Engineer: The target is a bacterial DUF86 domain-containing protein, and the site is a mostly helical surface with an adjoining loop. The binder is a nanobody, and both chains are numbered sequentially.

Target: MAIDNITRLHHMIDAAKEAIAFANGKCREDLESDRLLLLALVKDLEIIGEAASKLTPEIRACYPQLPWIDIITMRNRLVHEYFGIDESIVWDTVTKDLHPLIEELEIILQHETVNAN

Starting nanobody: QVQLQESGGGLVQPGSSLRLSCAASGFTFEYYAMAWVRQAPGKGPEWVSSIYGRSGKTWYATSVKGRFSISRDNPSKTLYLQMNSLRPEDSAVYYCARGISFAGGMTLGYRGQGTQVTVSS

Predicted structure:
């Protein structure tokens, strides 16, 4: 149980760092012309959301400073059944949201690693 | 540890100006959106204004737009609210809050103890 939460926190951090790295040196317009970049960013965001959904409700309740519901449900905002991928939300999430998310997740990971000891 | 400390409130007359400050520590200030929230006696909290960390983009509640100006100084880890043309309905405790967003949603997690602003004739 505690080990599963730690693994999932690592998955979130790793995917967030990878998405930042993929977007490095890119601009918003690259999402329109580079389908591989777009899909790679979407996949990393989906990994973040899936890992967050598998955390225990108890750990999410302990860290209410994070937007857990928005993280878990983000696919509904990134991908529209009739309109495809919302590139603006993908770009904004990767370039604006992931750095503070990583910083907070690393703090949580440190706390949970100490407590699991 | 995340710490936010507001200052600069006071008792002023209508039409006056005040500048609120919020000293931040315990986190990488420029990564986070910051906001001002106010709470009048007997009312729920009301969002006033927000500012993004790196881009500096700002938003304002309709009730304060044109009168209030939010700003930040990332090197000194300080958030500001310039309040001009103050009205009695602006009287409240003003709180500085840190925001974390994801995919179009935002949570204002931490806030300080607040600073009292009282506007009376």
């Amino acid at each position: 149980m505690a080990i599963d939460n730690i693994t999932r926190l690592h998955h979130m951090i790793d995917a967030a760092k990878e998405a930042i790295a993929f977007a490095n040196g890119k601009c918003r317009e690259d999402l329109e012309s580079d389908r591989l970049l777009l899909l790679a960013l979407v996949k990393d965001l989906e990994i973040i959301g899936e890992a967050a959904s598998k955390l225990t409700p108890e750990i999410r309740a302990c860290y209410p400073q994070l937007p857990w519901i928005d993280i878990i449900t983000m696919r509904n905002r990134l991908v529209h059944e009739y309109f495809g991928i919302d590139e603006s939300i993908v770009w904004d999430t990767v370039t604006k949201d992931l750095h503070p998310l990583i910083e907070e997740l690393e703090i949580i990971l440190q706390h949970e690693t100490v407590n699991a000891n | 540890q995340v710490q936010l400390q507001e200052s600069g409130g006071g008792l002023v007359q209508p039409g006056s100006s005040l500048r609120l400050s919020c000293a931040a520590s315990g986190f990488t200030f420029e990564y986070y959106a910051m906001a001002w929230v106010r709470q009048a006696p007997g009312k729920g909290p009301e969002w006033v204004s927000s500012i993004y960390g790196r881009s500096g983009k700002t938003w304002y509640a309709t009730s304060v737009k044109g009168r209030f100006s939010i700003s930040r100084d990332n090197p000194s880890k300080t958030l500001y609210l310039q309040m001009n043309s103050l009205r009695p309905e602006d009287s409240a405790v003003y709180y500085c809050a840190r925001g974390i967003s994801f995919a179009g949603g935002m949570t204002l997690g931490y806030r300080g103890q607040g600073t009292q602003v009282t506007v009376s004739s």

How do they fit together?

Analyst: All structures and binding effects here come from computation, not experiment. The binder's CDR1 lies against the target helix bearing H99, P100, E103 and E104. Its CDR3 reaches between helices and also covers the target loop from Q65 to P67.

Engineer: Would Y31Q in the binder help or hurt the interaction?

Analyst: It is predicted to hurt badly. In CDR1, Y31 rests against target H99 and P100, whereas the glutamine candidate has no reliable placement on the target. A flexible, polar amide may be a poor cover for those rings.

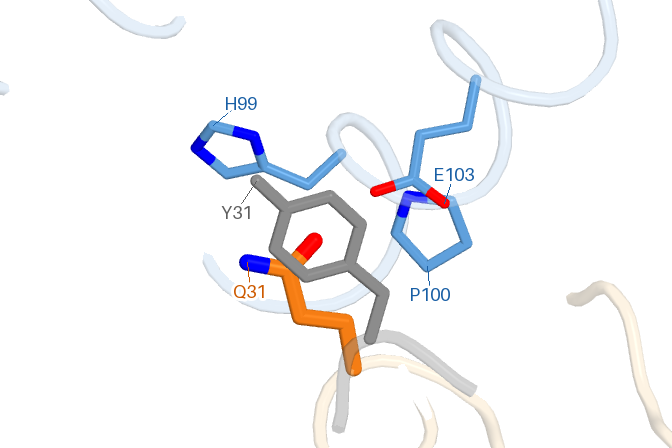
Y31Q is shown with the old side chain in gray, the new one in orange, and target H99, P100 and E103 in blue. In every panel, a dashed line is a polar contact in that particular model; some don't hold up in repeat predictions, and the text doesn't count them.

Engineer: Would F102D be worth keeping?

Analyst: No, predicted binding declines sharply. F102 in CDR3 nestles among target I48, I71, M74, T93, L98 and L101. Aspartate leaves the docking uncertain, probably because burying a charge in this largely hydrophobic pocket is costly.

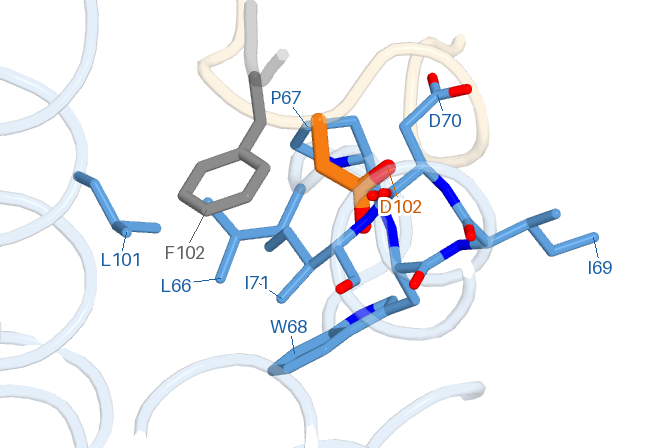
F102D is overlaid on the earlier design's pose, near target L66, P67, D70, I71 and L101.

Engineer: What happens to binding if we go with Y32W?

Analyst: It is expected to get much weaker. Y32 in CDR1 touches target P100, E103 and E104, hydrogen-bonding to E103 and the P100 backbone. No convincing complex emerges with tryptophan, whose larger ring may not fit.

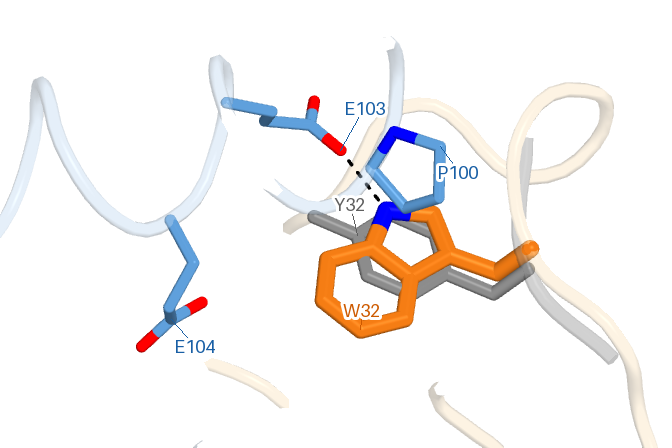
Y32W appears beside target P100, E103 and E104.

Engineer: Is it true, as my colleague thinks, that S101E binds more poorly than the current lead?

Analyst: Yes, far more poorly, by prediction. S101 in CDR3 hydrogen-bonds to target D97. The glutamate candidate cannot be placed with confidence, and repulsion between the acids is a plausible cause.

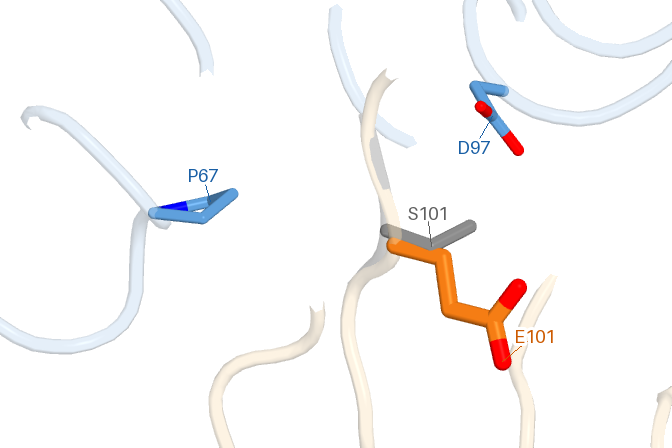
S101E is shown with target P67 and D97.

Engineer: Does S101K favor binding or disfavor it?

Analyst: It strongly disfavors it in the model. Lysine could in principle pair with target D97, yet no dependable arrangement results. I infer that serine's small size and short hydrogen bond matter more than complementary charge.

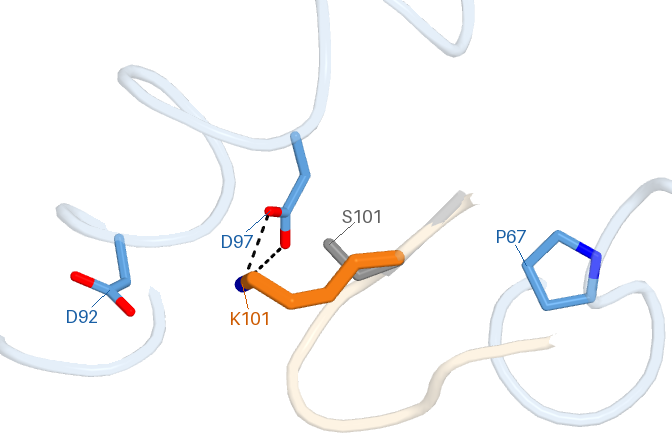
S101K is drawn with target P67, D92 and D97.

Engineer: Would Y31K help or hurt?

Analyst: It hurts computed binding greatly. Tyrosine's contact with target H99 and P100 gives way to an uncertain fit. As with glutamine, a polar tip seems ill suited to this patch.

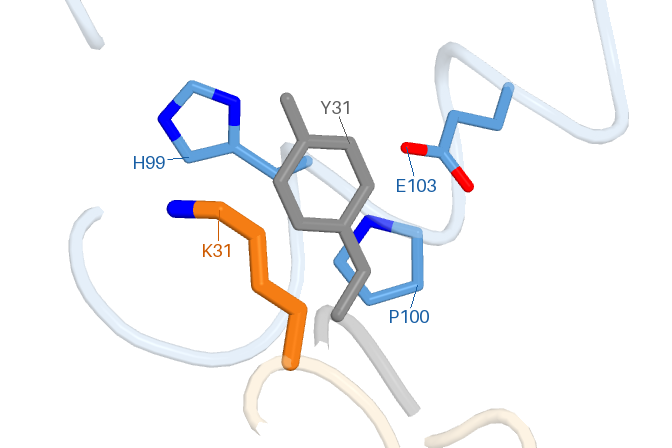
Y31K appears near target H99, P100 and E103.

Engineer: If Y32F were adopted, would it be worth keeping?

Analyst: Yes, predicted binding improves, and this becomes the current lead. Phenylalanine still lies against target P100 and E103, although tyrosine's hydrogen bonds and E104 contact disappear. The ring appears to be the useful part; the hydroxyl's bonding may not repay the cost of shedding its water.

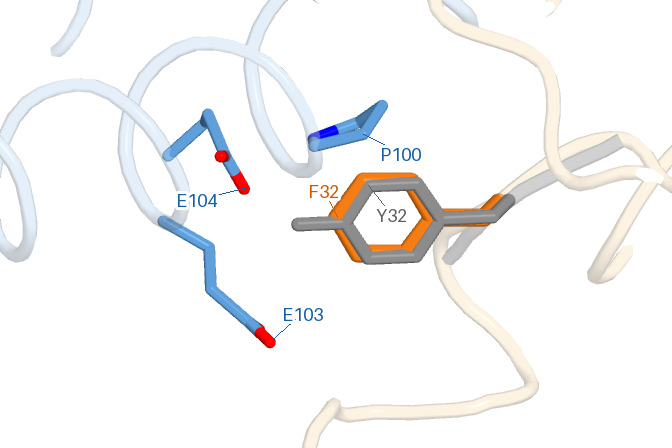
Y32F is shown beside target P100, E103 and E104.

Engineer: What happens if we add A103H?

Analyst: Modelled binding gets much weaker. The backbone of A103 in CDR3 hydrogen-bonds to target R77 and D97, while the histidine candidate has no trustworthy binding geometry. Its bulk may keep that backbone from approaching closely.

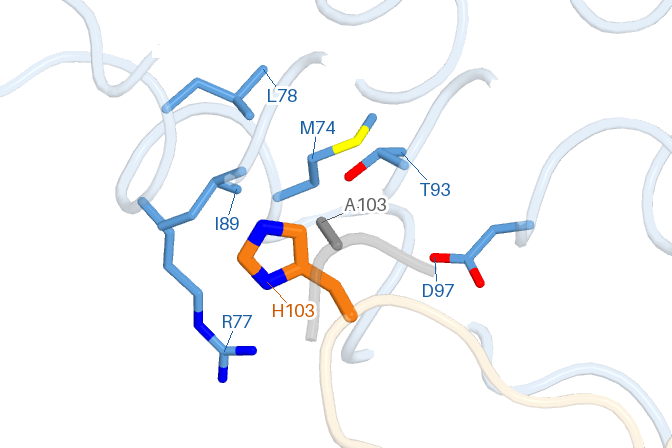
A103H is drawn among target M74, R77, L78, I89, T93 and D97.

Engineer: My colleague thinks Y31I binds more poorly than the current lead. Do you agree?

Analyst: No, it is predicted to bind more strongly, making Y31I+Y32F the current lead. Isoleucine meets target H99 and P100 just as tyrosine does, so the contacts alone don't explain the gain. Given the glutamine and lysine results, a compact hydrophobic side chain seems preferred.

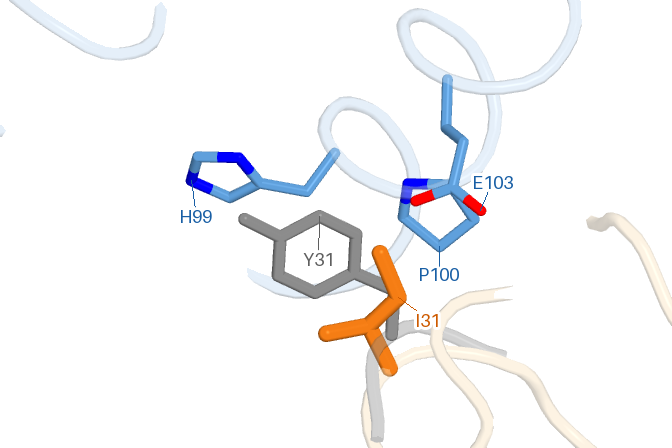
Y31I appears with target H99, P100 and E103.

Engineer: Does I100L favor binding or disfavor it?

Analyst: It heavily disfavors predicted binding. I100 in CDR3 fits against target L66, P67 and E104, but with leucine the placement becomes doubtful. Since these side chains are isomers, shape probably matters: isoleucine branches closer to the backbone.

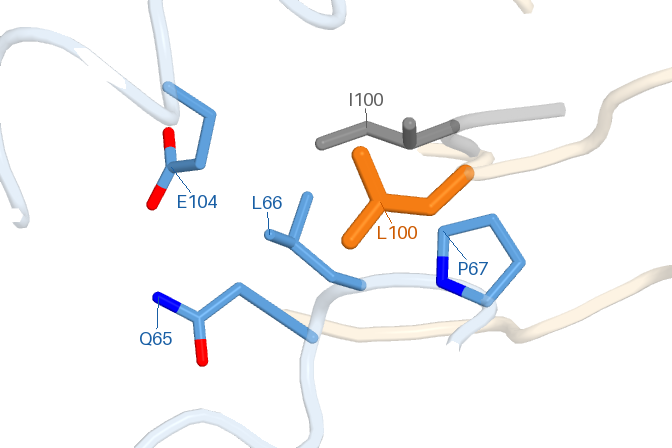
I100L is laid onto the earlier design's pose beside target Q65, L66, P67 and E104.

Engineer: Would I100Q help or hurt?

Analyst: It is expected to hurt severely, with no clear bound arrangement. Glutamine lacks both isoleucine's branching and its nonpolar character, which likely suit target L66 and P67.

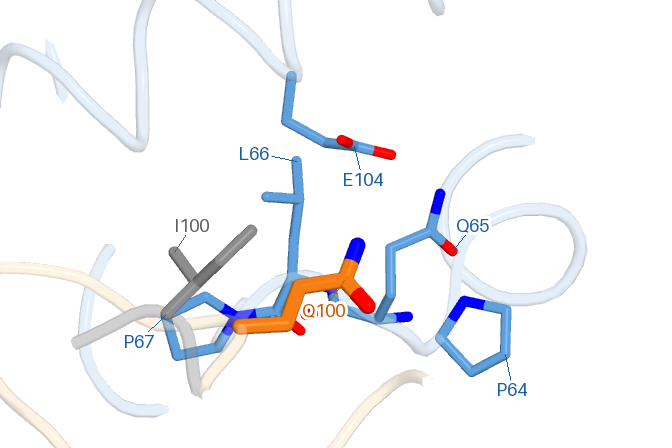
I100Q is overlaid on the earlier design's pose near target P64 through P67 and E104.

Engineer: Would F102T be worth adopting?

Analyst: No, computed binding falls steeply. In the current lead, F102 fills its hydrophobic pocket and also reaches target L45. Threonine yields no reliable complex and is presumably too short to span that space.

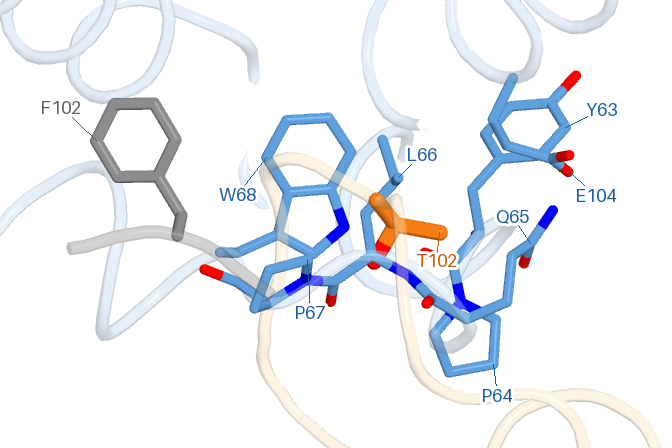
F102T is superimposed on the earlier design's pose, with target Y63 through W68 and E104.

Engineer: And what happens with F102N?

Analyst: Predicted binding gets far weaker, and the docking is unresolved. Asparagine is neutral, so charge alone cannot explain the losses here. All the replacements remove a large nonpolar ring from target residues such as I71, M74 and L101, the likely common cause.

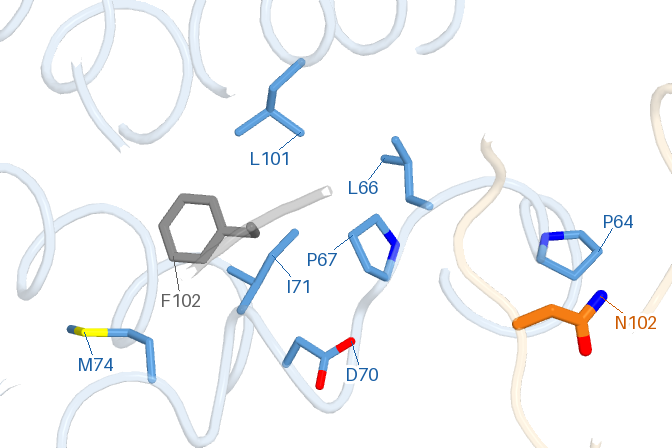
F102N is laid onto the earlier design's pose near target D70, I71, M74 and L101.

Engineer: Is my colleague justified in thinking that F32N binds more poorly than the current lead?

Analyst: Yes, the predicted loss is large. The ring lying against target P100 and E103 is gone, and no firm placement remains. With tryptophan also faring badly, binder position 32 seems to want an aromatic of about phenylalanine's size.

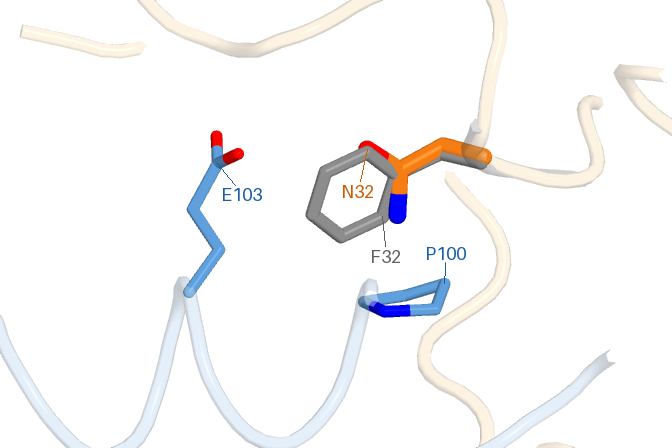
F32N is overlaid on the earlier design's pose beside target P100 and E103.

Engineer: Does S101E favor or disfavor binding now that Y31I+Y32F is in place?

Analyst: It still strongly disfavors it in the model. This time the contacts can be read: glutamate puts a negative charge near target D97 in place of serine's hydrogen bond. Binder A103 also loses its contact with target M74 and its backbone bond to T93. Binder Y110 gains contact with target E104, apparently too little to compensate.

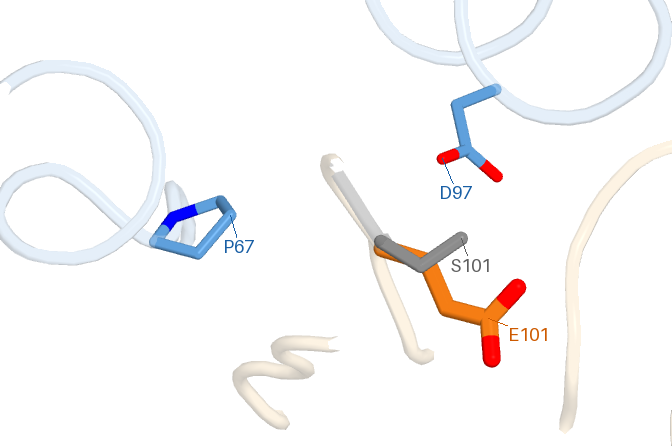
S101E appears alongside target P67 and D97.

Engineer: Would G56D help or hurt?

Analyst: It helps predicted binding, so the current lead is now Y31I+Y32F+G56D. Neither glycine nor aspartate at this CDR2 position makes lasting contact with the target, so the contacts offer no explanation. An effect on loop shape or overall charge is only a guess.

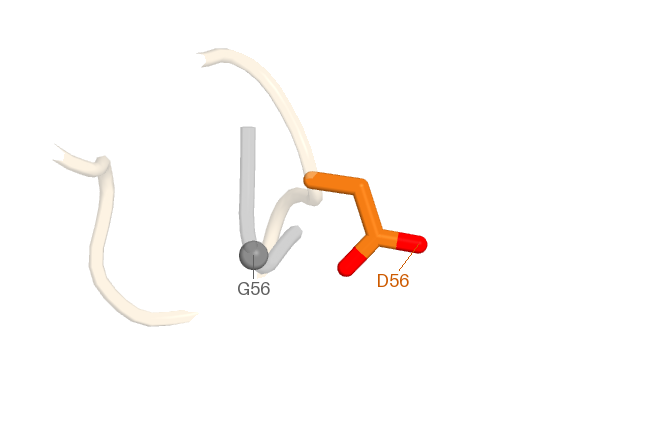
G56D is shown with no target residue close enough to draw.

Engineer: Would A103R be worth keeping on top of that?

Analyst: No, expected binding declines sharply. Alanine touches target M74, and its backbone bonds to R77, T93 and D97. Arginine lies along target M74, R77, I89 and T93, but retains only the D97 bond and brings positive charge near R77. Binder F102 also loses target I48 and L98 while picking up D70, suggesting that the ring shifts in its pocket.

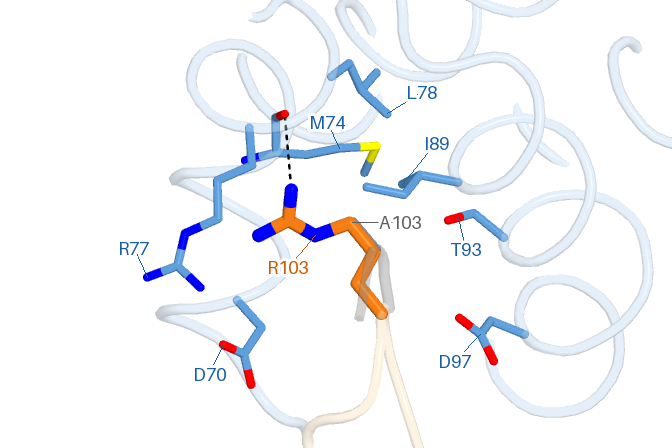
A103R is drawn among target D70, M74, R77, I89, T93 and D97.

Engineer: What happens to binding with F27L?

Analyst: It gets much weaker in the prediction. Either residue at this CDR1 position only grazes target E103, and binder Y110 gains contact with target E104, none of which explains the loss. Perhaps phenylalanine supports the loop from within.

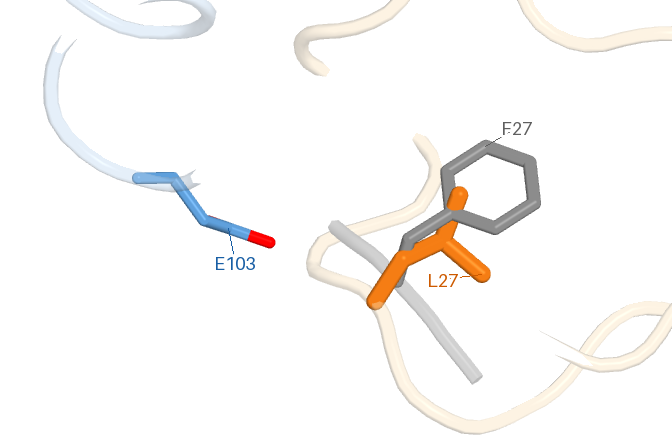
F27L is shown with target E103.

Engineer: My colleague thinks A103E binds more poorly than the current lead. What is your view?

Analyst: The prediction agrees, by a wide margin. Alanine's close fit against target M74 and backbone bonds to R77, T93 and D97 give way to an unsettled complex. Histidine, arginine and glutamate differ in charge but all lose, which points to size.

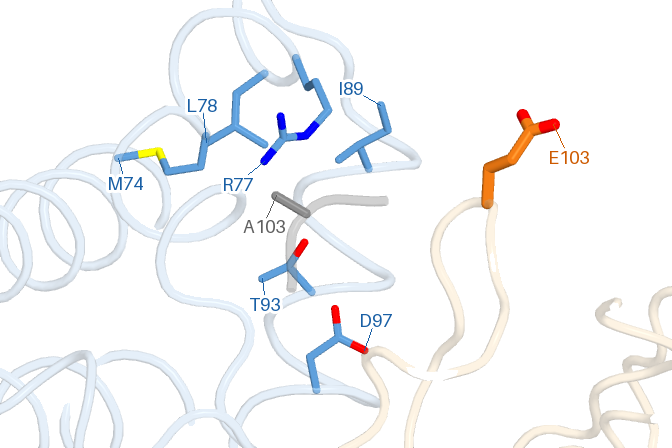
A103E is overlaid on the earlier design's pose among target M74, R77, T93 and D97.

Engineer: Which design comes out best overall?

Analyst: Y31I+Y32F+G56D, which has a confidently modelled interface and is predicted to bind far better than the starting nanobody.

Final sequence: QVQLQESGGGLVQPGSSLRLSCAASGFTFEIFAMAWVRQAPGKGPEWVSSIYGRSDKTWYATSVKGRFSISRDNPSKTLYLQMNSLRPEDSAVYYCARGISFAGGMTLGYRGQGTQVTVSS

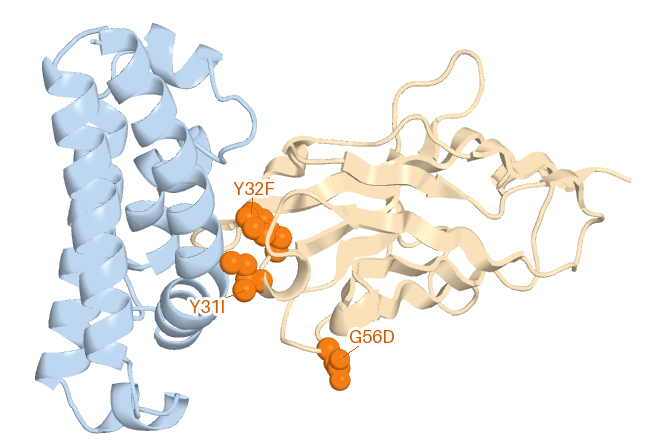
The whole final complex shows the target in pale blue, the binder in pale orange, and side chains that differ from the start as orange spheres.

Engineer: So what does this target want from a binder?

Analyst: The predictions favor a closely fitted CDR3. That means branched, nonpolar I100 against target L66 and P67, small S101 hydrogen-bonding to target D97, aromatic F102 in the hydrophobic pocket, and compact A103, whose backbone reaches target R77, T93 and D97.

In CDR1 they favor hydrophobic cover around target P100, with isoleucine at 31 and phenylalanine at 32. They also favor binder F27 and D56, for reasons the contacts don't reveal.

Around this core, binder T28 hydrogen-bonds to target E103, binder R98 forms a salt bridge with target E104, binder Y52 touches target K96, and binder T107 and Y110 meet the target loop. No candidate varies these, so their preferences remain open.

In the binder, the predictions argue against polar replacements at 31, 32, 100 and 102, extra bulk at 32, 101 and 103, and like charges facing target D97 or R77. Even changes as conservative as I100L and F27L carry large predicted penalties, so shape appears to matter alongside hydrophobicity.